# Mutating a nanobody against the UPF0225 protein YchJ

The binding site on YchJ from *Nitrosophilus labii* posed a problem of mixed chemistry. Its helices, strands and loops set oily side chains beside charged and polar groups, so a binder had to cover the former while supplying partners for any of the latter that it shielded from water.

Target sequence, possibly one domain of the protein: MAPDALTLMKSRYCAYATGKVHYIIKTTHPDNSDYTEDTKRWKEDIALFCKNTDFLKLTVLQFIDGKEEAYVTFSAILSSGELKEKSRFLKKDGKWLYVDGEFN

Starting nanobody: QVQLQESGGGLVQPGGSLRLSCAASGSAPLIDIMGWYRQAPGKQREQVATITYRGSTDYADSVKGRFTISRDNAKNTVYLQMNSLKPEDTAVYYCNAKYLVPGFNLRDSWGQGTQVTVSS

Backbone model:
Amino acid sequence: MAPDALTLMKSRYCAYATGKVHYIIKTTHPDNSDYTEDTKRWKEDIALFCKNTDFLKLTVLQFIDGKEEAYVTFSAILSSGELKEKSRFLKKDGKWLYVDGEFN
Amino acid sequence: QVQLQESGGGLVQPGGSLRLSCAASGSAPLIDIMGWYRQAPGKQREQVATITYRGSTDYADSVKGRFTISRDNAKNTVYLQMNSLKPEDTAVYYCNAKYLVPGFNLRDSWGQGTQVTVSS
């Protein structure tokens, strides 16, 4: 259980880098638009992305902490190029979960 | 989002060749996998070939040795070279792209399809 959204974001990045698909599902908030109880295709899509991508560098650009809602903006250097995202996190039943984001 | 435009379909005799192209446009930081699927009348859509950003390919058994998929990442364009065409290759061919969305997930985009007809 991550103590804040920043720690959660970093742990999810590591999970993508090491192909820990179940962790990604477990740490995703029900309000995420891809959330589904039938997780077969969701897991397959995550696994496929992890298999085809090297995660080279993570840089945290901003962390906006909060009691129930938080934001992390980061840059990731992937084998396919650089990507920037502002991620939104909500606290549910004492646990931080990834909700959604936008590319910069 | 990502939009796909196929081209290169047509009528060809058995044993002939065609080259399909599909250009992706729109806004996405990565189009991870591109590919070709086909659907003949009365049949389910089936995978023909896919290619990843890094060039790894996967082919249906029915087309191995006859079809070649390739990709130009700079143009976000995928190609299907179809040689030794057979009547059973007759179908509408659809381009597919799996592109990155926030949260490191992939979504599909599909083209409208291009008809390939192999007939004497």

All structures were computed, and any gain, loss or preservation of binding was judged by calculation rather than experiment. Residues are numbered sequentially along each chain, without an antibody scheme. Each mutant was made from, and compared with, the best design so far, called the working design.

## F104E

Given F104E, the mutant was expected to fall far short of the working design in binding. In the binder's CDR3, Phe104 had nestled among target Tyr16, Phe49, Phe55, Phe74, Leu78 and Leu83. Glutamate yielded no reliable pose, suggesting that this design depended on the ring's hydrophobic packing.

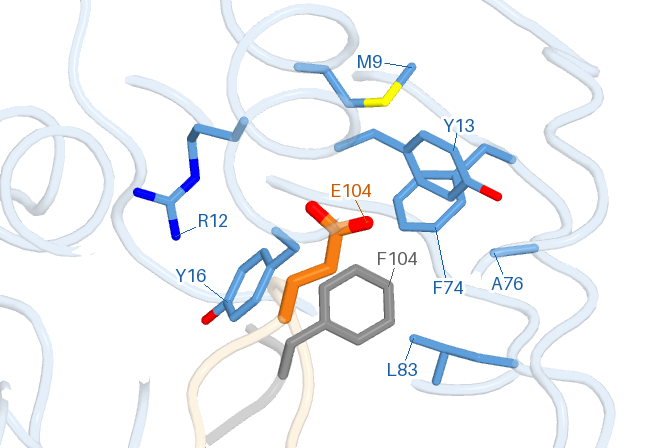
F104E near target Tyr16, Phe74 and Leu83, with the old side chain gray, the new one orange and target residues blue. Here and below, any dashes link polar atoms that lie close in one sampled model; the text follows the consensus of the predictions, so the two can differ.

## I33V

Predicted affinity with I33V did not depart appreciably from the working design's. Ile33 in CDR1 had rested on target Leu48, whereas the shorter valine only grazed target Asn52. The lost contact apparently mattered little, but the mutation was not kept.

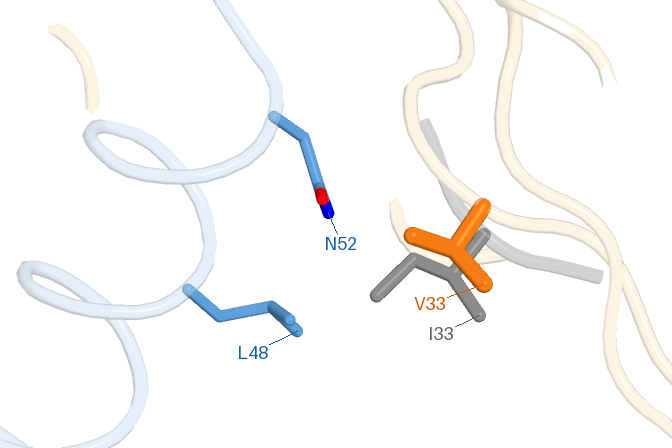
I33V beside target Leu48 and Asn52.

## T52S and P102S

When T52S and P102S were applied, modelled binding weakened. In CDR2, Ser52 scarcely reached target Asn52, on which threonine had packed. In CDR3, Ser102 gained hydrogen bonds to target Tyr98 and Gly101 but gave up proline's packing on target Glu102 and Phe103. Binder Phe104 also left target Phe49 and Phe55.

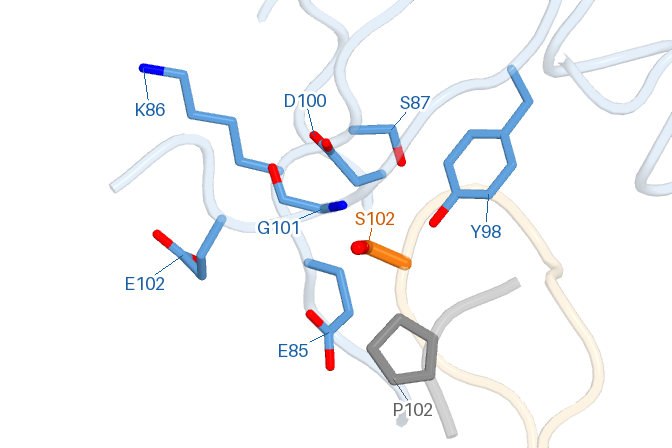
P102S near target Glu85, Tyr98 and Gly101.

## G103R and L106S

In this model, G103R with L106S left the binder much worse at binding, with no dependable pose. In CDR3, the Gly103 backbone had hydrogen-bonded to target Tyr16, Glu85 and Tyr98, while Leu106 covered target Phe49. Either crowding by arginine or the loss of leucine's oily surface could have been responsible.

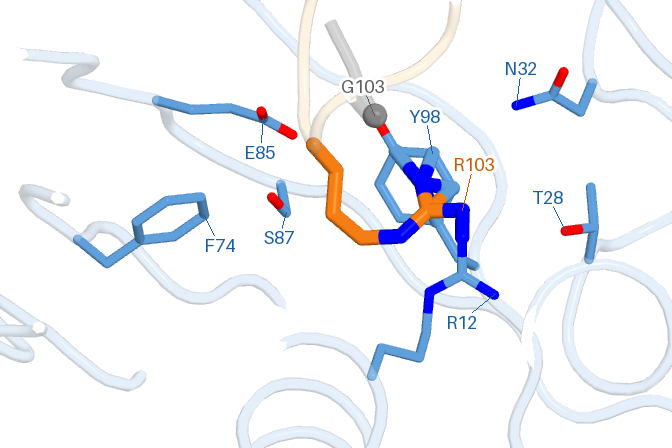
G103R near target Arg12, Glu85 and Tyr98.

## I33Y and P102Y

With I33Y and P102Y, predicted binding was poorer. Binder Tyr33 retained the contact with target Leu48. Binder Tyr102 reached target Asp100 but abandoned Glu102 and Phe103, and binder Arg107 lost its hydrogen bond to target Ser33. Neither mutation could be blamed alone.

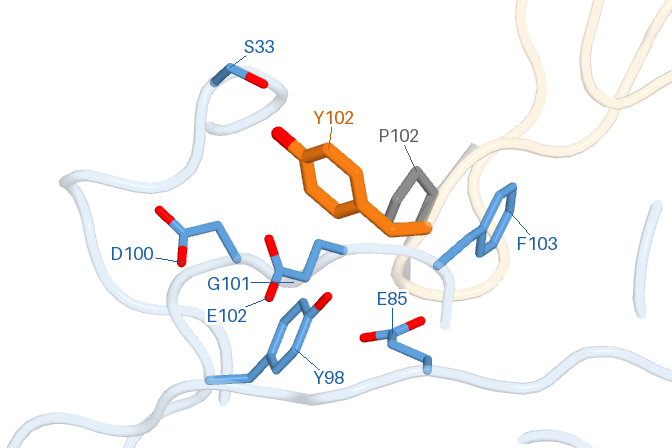
P102Y near target Asp100, Gly101 and Phe103.

## L30P and L100E

L30P with L100E appeared to impair computed binding. Proline in CDR1 largely gave up leucine's contact with target Ser80. Glu100 in CDR3 hydrogen-bonded to that serine and still lay against target Phe49, but a carboxylate was plausibly a poor substitute for leucine beside this ring.

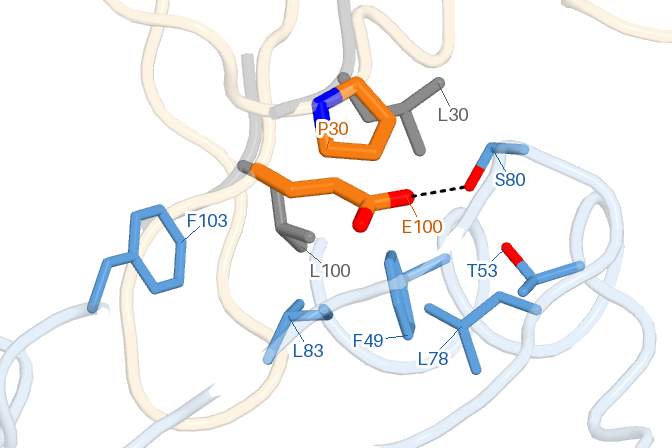
L30P and L100E around target Phe49, Ser80 and Leu83.

## R54Y

Given R54Y, the mutant was expected to roughly equal the working design. This CDR2 position traded a salt bridge with target Asp54 for packing on target Ser79, which may have compensated. Arginine was retained.

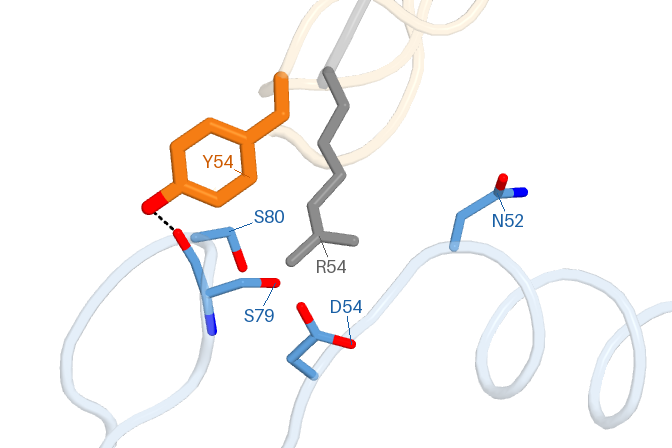
R54Y near target Asp54 and Ser79.

## T52A

Predicted affinity improved with T52A. Alanine packed on target Asn52 as threonine had, while binder Leu30 gained contact with target Leu83 and binder Asp32 hydrogen-bonded to target Thr53. The small nonpolar side chain may have let CDR1 settle more favorably. This mutant became the working design.

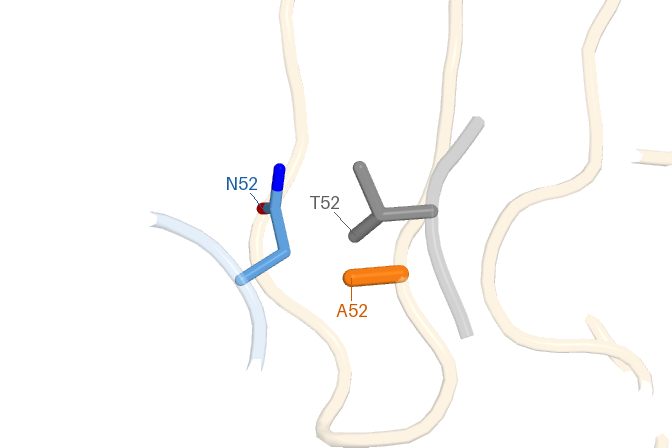
T52A beside target Asn52.

## R54D and L100A

When R54D and L100A were applied, modelled binding weakened. Binder Arg54 had engaged target Asp54, Asn52 and the Lys51 backbone; aspartate, sharing Asp54's charge, held no lasting contact. Binder Ala100 merely brushed target Phe49, which leucine had covered. Either loss could have contributed.

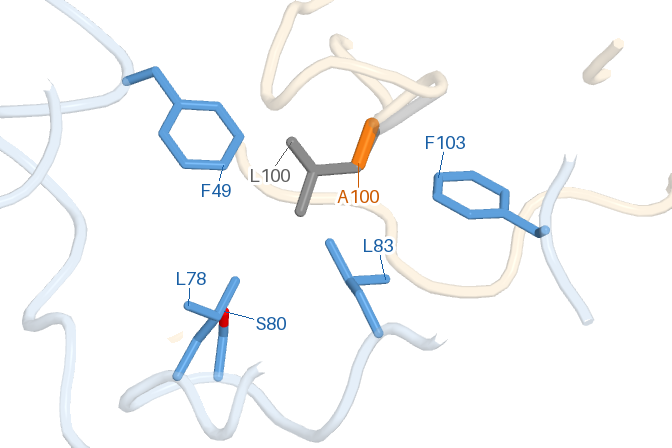
L100A near target Phe49, Leu83 and Phe103.

## P102S

In this model, P102S alone left the binder worse at binding. Serine contacted target Glu85, Ser87 and Tyr98 but surrendered proline's packing along target Gly101 to Phe103. Binder Gly103 and Phe104 lost target Tyr16 and Phe49, respectively. Proline's rigid ring had probably helped position the loop.

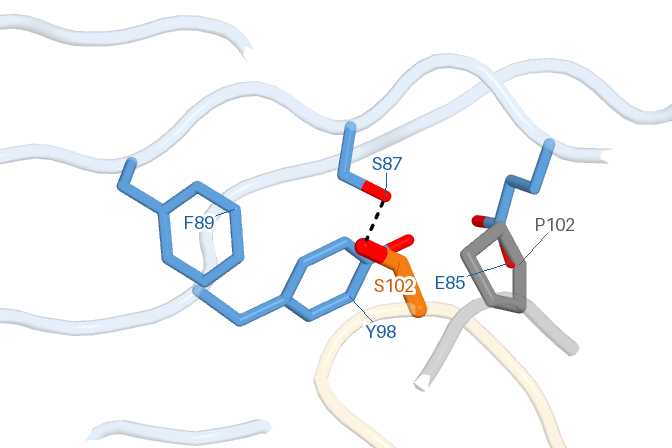
P102S near target Glu85, Ser87 and Tyr98, with the old binder laid onto the new pose.

## D32I and F104T

With D32I and F104T, predicted binding was poorer. Ile32 in CDR1 still packed on target Phe49 but could not keep aspartate's hydrogen bond to target Thr53. Binder Thr104 hydrogen-bonded to target Tyr16 yet left most of phenylalanine's hydrophobic pocket unfilled, a plausible but unisolated cause.

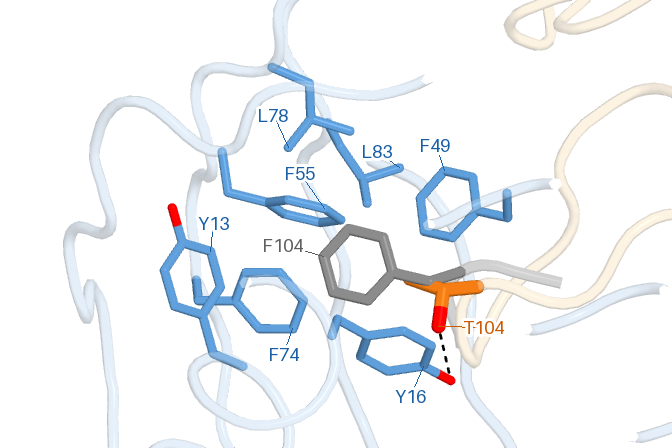
F104T near target Tyr16, Phe49 and Phe74.

## D32Y

D32Y appeared to improve computed binding. Tyrosine also forfeited the bond to target Thr53 and packed on target Phe49, whose ring probably suited an aromatic neighbor better than an acid. Binder Asn105 gained hydrogen bonds to target Asn32 and Ser33, although binder Gly103 lost one to target Tyr16. The mutation was carried forward.

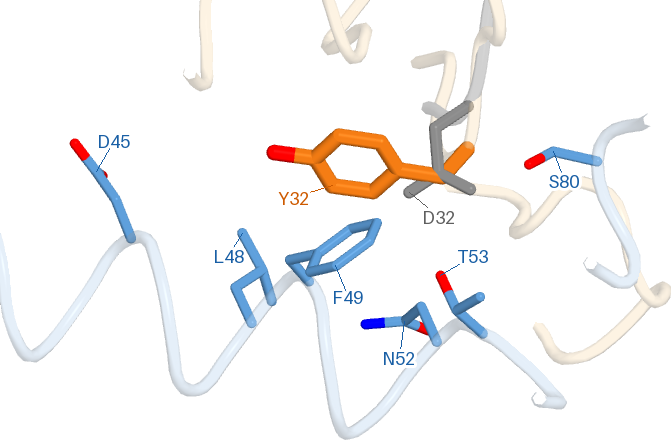
D32Y near target Phe49 and Thr53.

## Y53H and F104E

Given Y53H and F104E, the mutant was expected to surpass the working design. His53 in CDR2 still packed on target Ser80 and now hydrogen-bonded to the target Ser79 backbone. Binder Glu104 exchanged the hydrophobic pocket for a salt bridge with target Arg12 and hydrogen bonds to target Tyr16 and Tyr98, despite the like charge of nearby target Glu85.

Both mutations were kept, and neither could be credited alone. F104E had been strongly disfavored in the starting design, so the changes at binder positions 32, 52 and 53 may have supported a pose in which its charge found partners.

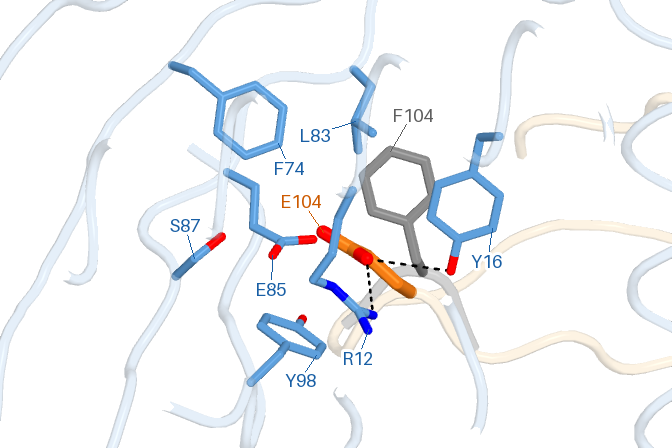
F104E near target Arg12, Tyr16, Glu85 and Tyr98.

## G103E

Predicted affinity declined with G103E. The binder's glycine had made backbone hydrogen bonds to target Asn32, Tyr98 and Gly101. Glutamate kept only the Tyr98 bond and lay against acidic target Asp100, while binder Glu104 lost its own bond to Tyr98. A side chain here probably displaced the backbone.

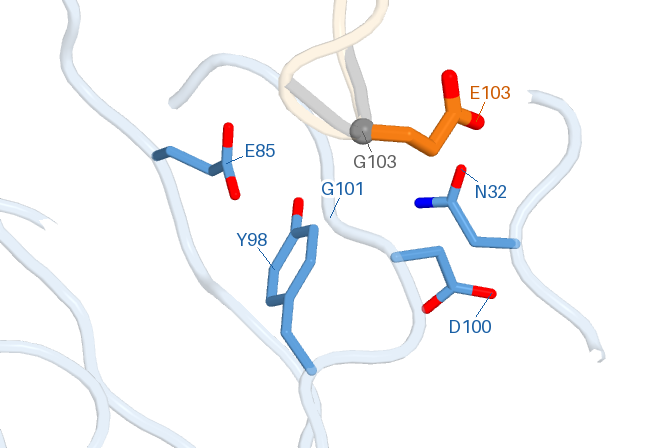
G103E near target Asn32, Tyr98 and Asp100.

## K98I

When K98I was applied, modelled binding weakened sharply, and no trustworthy pose emerged. Lys98 in CDR3 had simply packed on target Leu48, which hardly explained so large an effect. A branched side chain might have disturbed the base of the loop.

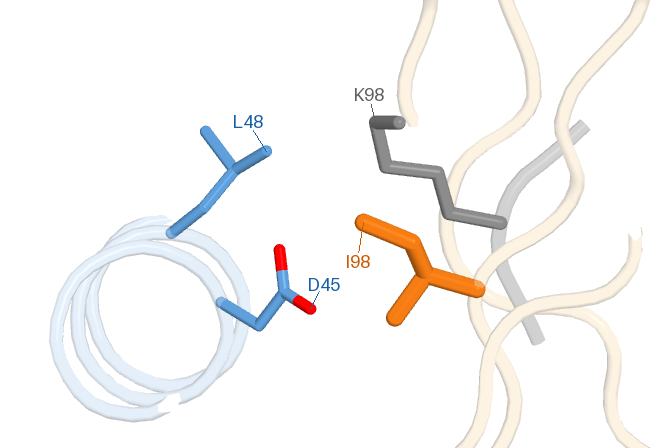
K98I near target Asp45 and Leu48.

## I31T

In this model, I31T left the binder about as good at binding. Both side chains only skimmed target Ser80, so this CDR1 position seemed peripheral, although binder Glu104 lost its hydrogen bond to target Tyr16. Isoleucine stayed.

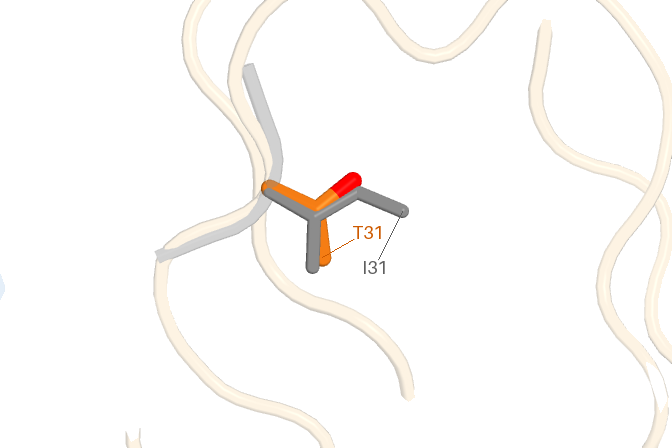
I31T, with no target residue close enough to be drawn.

## H53Q and G103W

With H53Q and G103W, predicted binding was poorer. Binder Gln53 kept contact with target Ser80 but lost the bond to target Ser79. Binder Trp103 packed on target Asp100 and Gly101, while glycine's bond to target Asn32 disappeared, as did binder Asn105's to target Asp34. The result fitted a preference for glycine, though H53Q may have contributed.

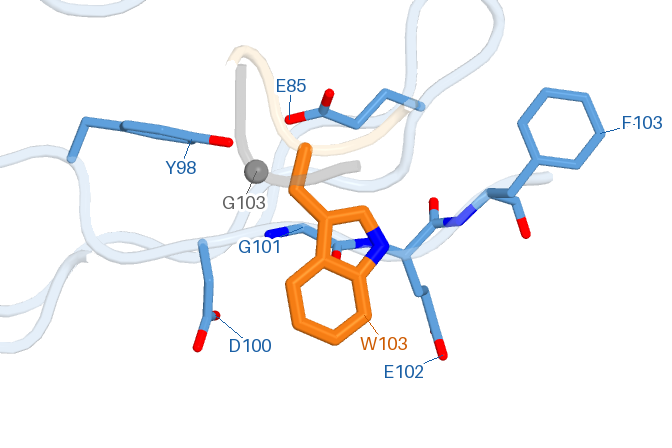
G103W near target Tyr98, Asp100 and Gly101.

## The final design

The best design combined D32Y, T52A, Y53H and F104E. It had a confidently modelled interface and was predicted to bind far better than the starting nanobody.

Final sequence: QVQLQESGGGLVQPGGSLRLSCAASGSAPLIYIMGWYRQAPGKQREQVATIAHRGSTDYADSVKGRFTISRDNAKNTVYLQMNSLKPEDTAVYYCNAKYLVPGENLRDSWGQGTQVTVSS

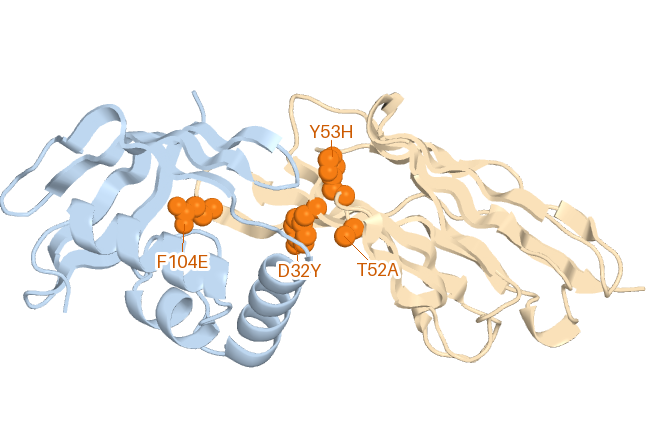
The final complex, with the target pale blue, the binder pale orange and the side chains that differ from the start as orange spheres.

## What this target wants

The predictions favored hydrophobic cover for target Phe49 and Leu83, supplied by binder Leu30, Tyr32, Leu100 and Leu106. In CDR2, they favored a small alanine at 52 against target Asn52, with His53 bonding to the target Ser79 backbone. Binder position 54 accepted arginine or tyrosine, while positions 31 and 33 tolerated modest changes.

CDR3 carried much of the interface. The predictions favored Lys98, a rigid Pro102 and a Gly103 whose backbone could approach the target, while binder Asn105 and Arg107, never varied, bonded to target Ser33 and Asp34. Binder position 104 depended on context: it suited either phenylalanine in the hydrophobic pocket or, alongside the other retained mutations, glutamate paired with target Arg12.

The predictions argued against isoleucine at binder position 98, serine at 102 and a side chain at 103. Evidence against acids at 54 or 100, or small residues at 100, 104 or 106, was weaker because it came only from paired mutations.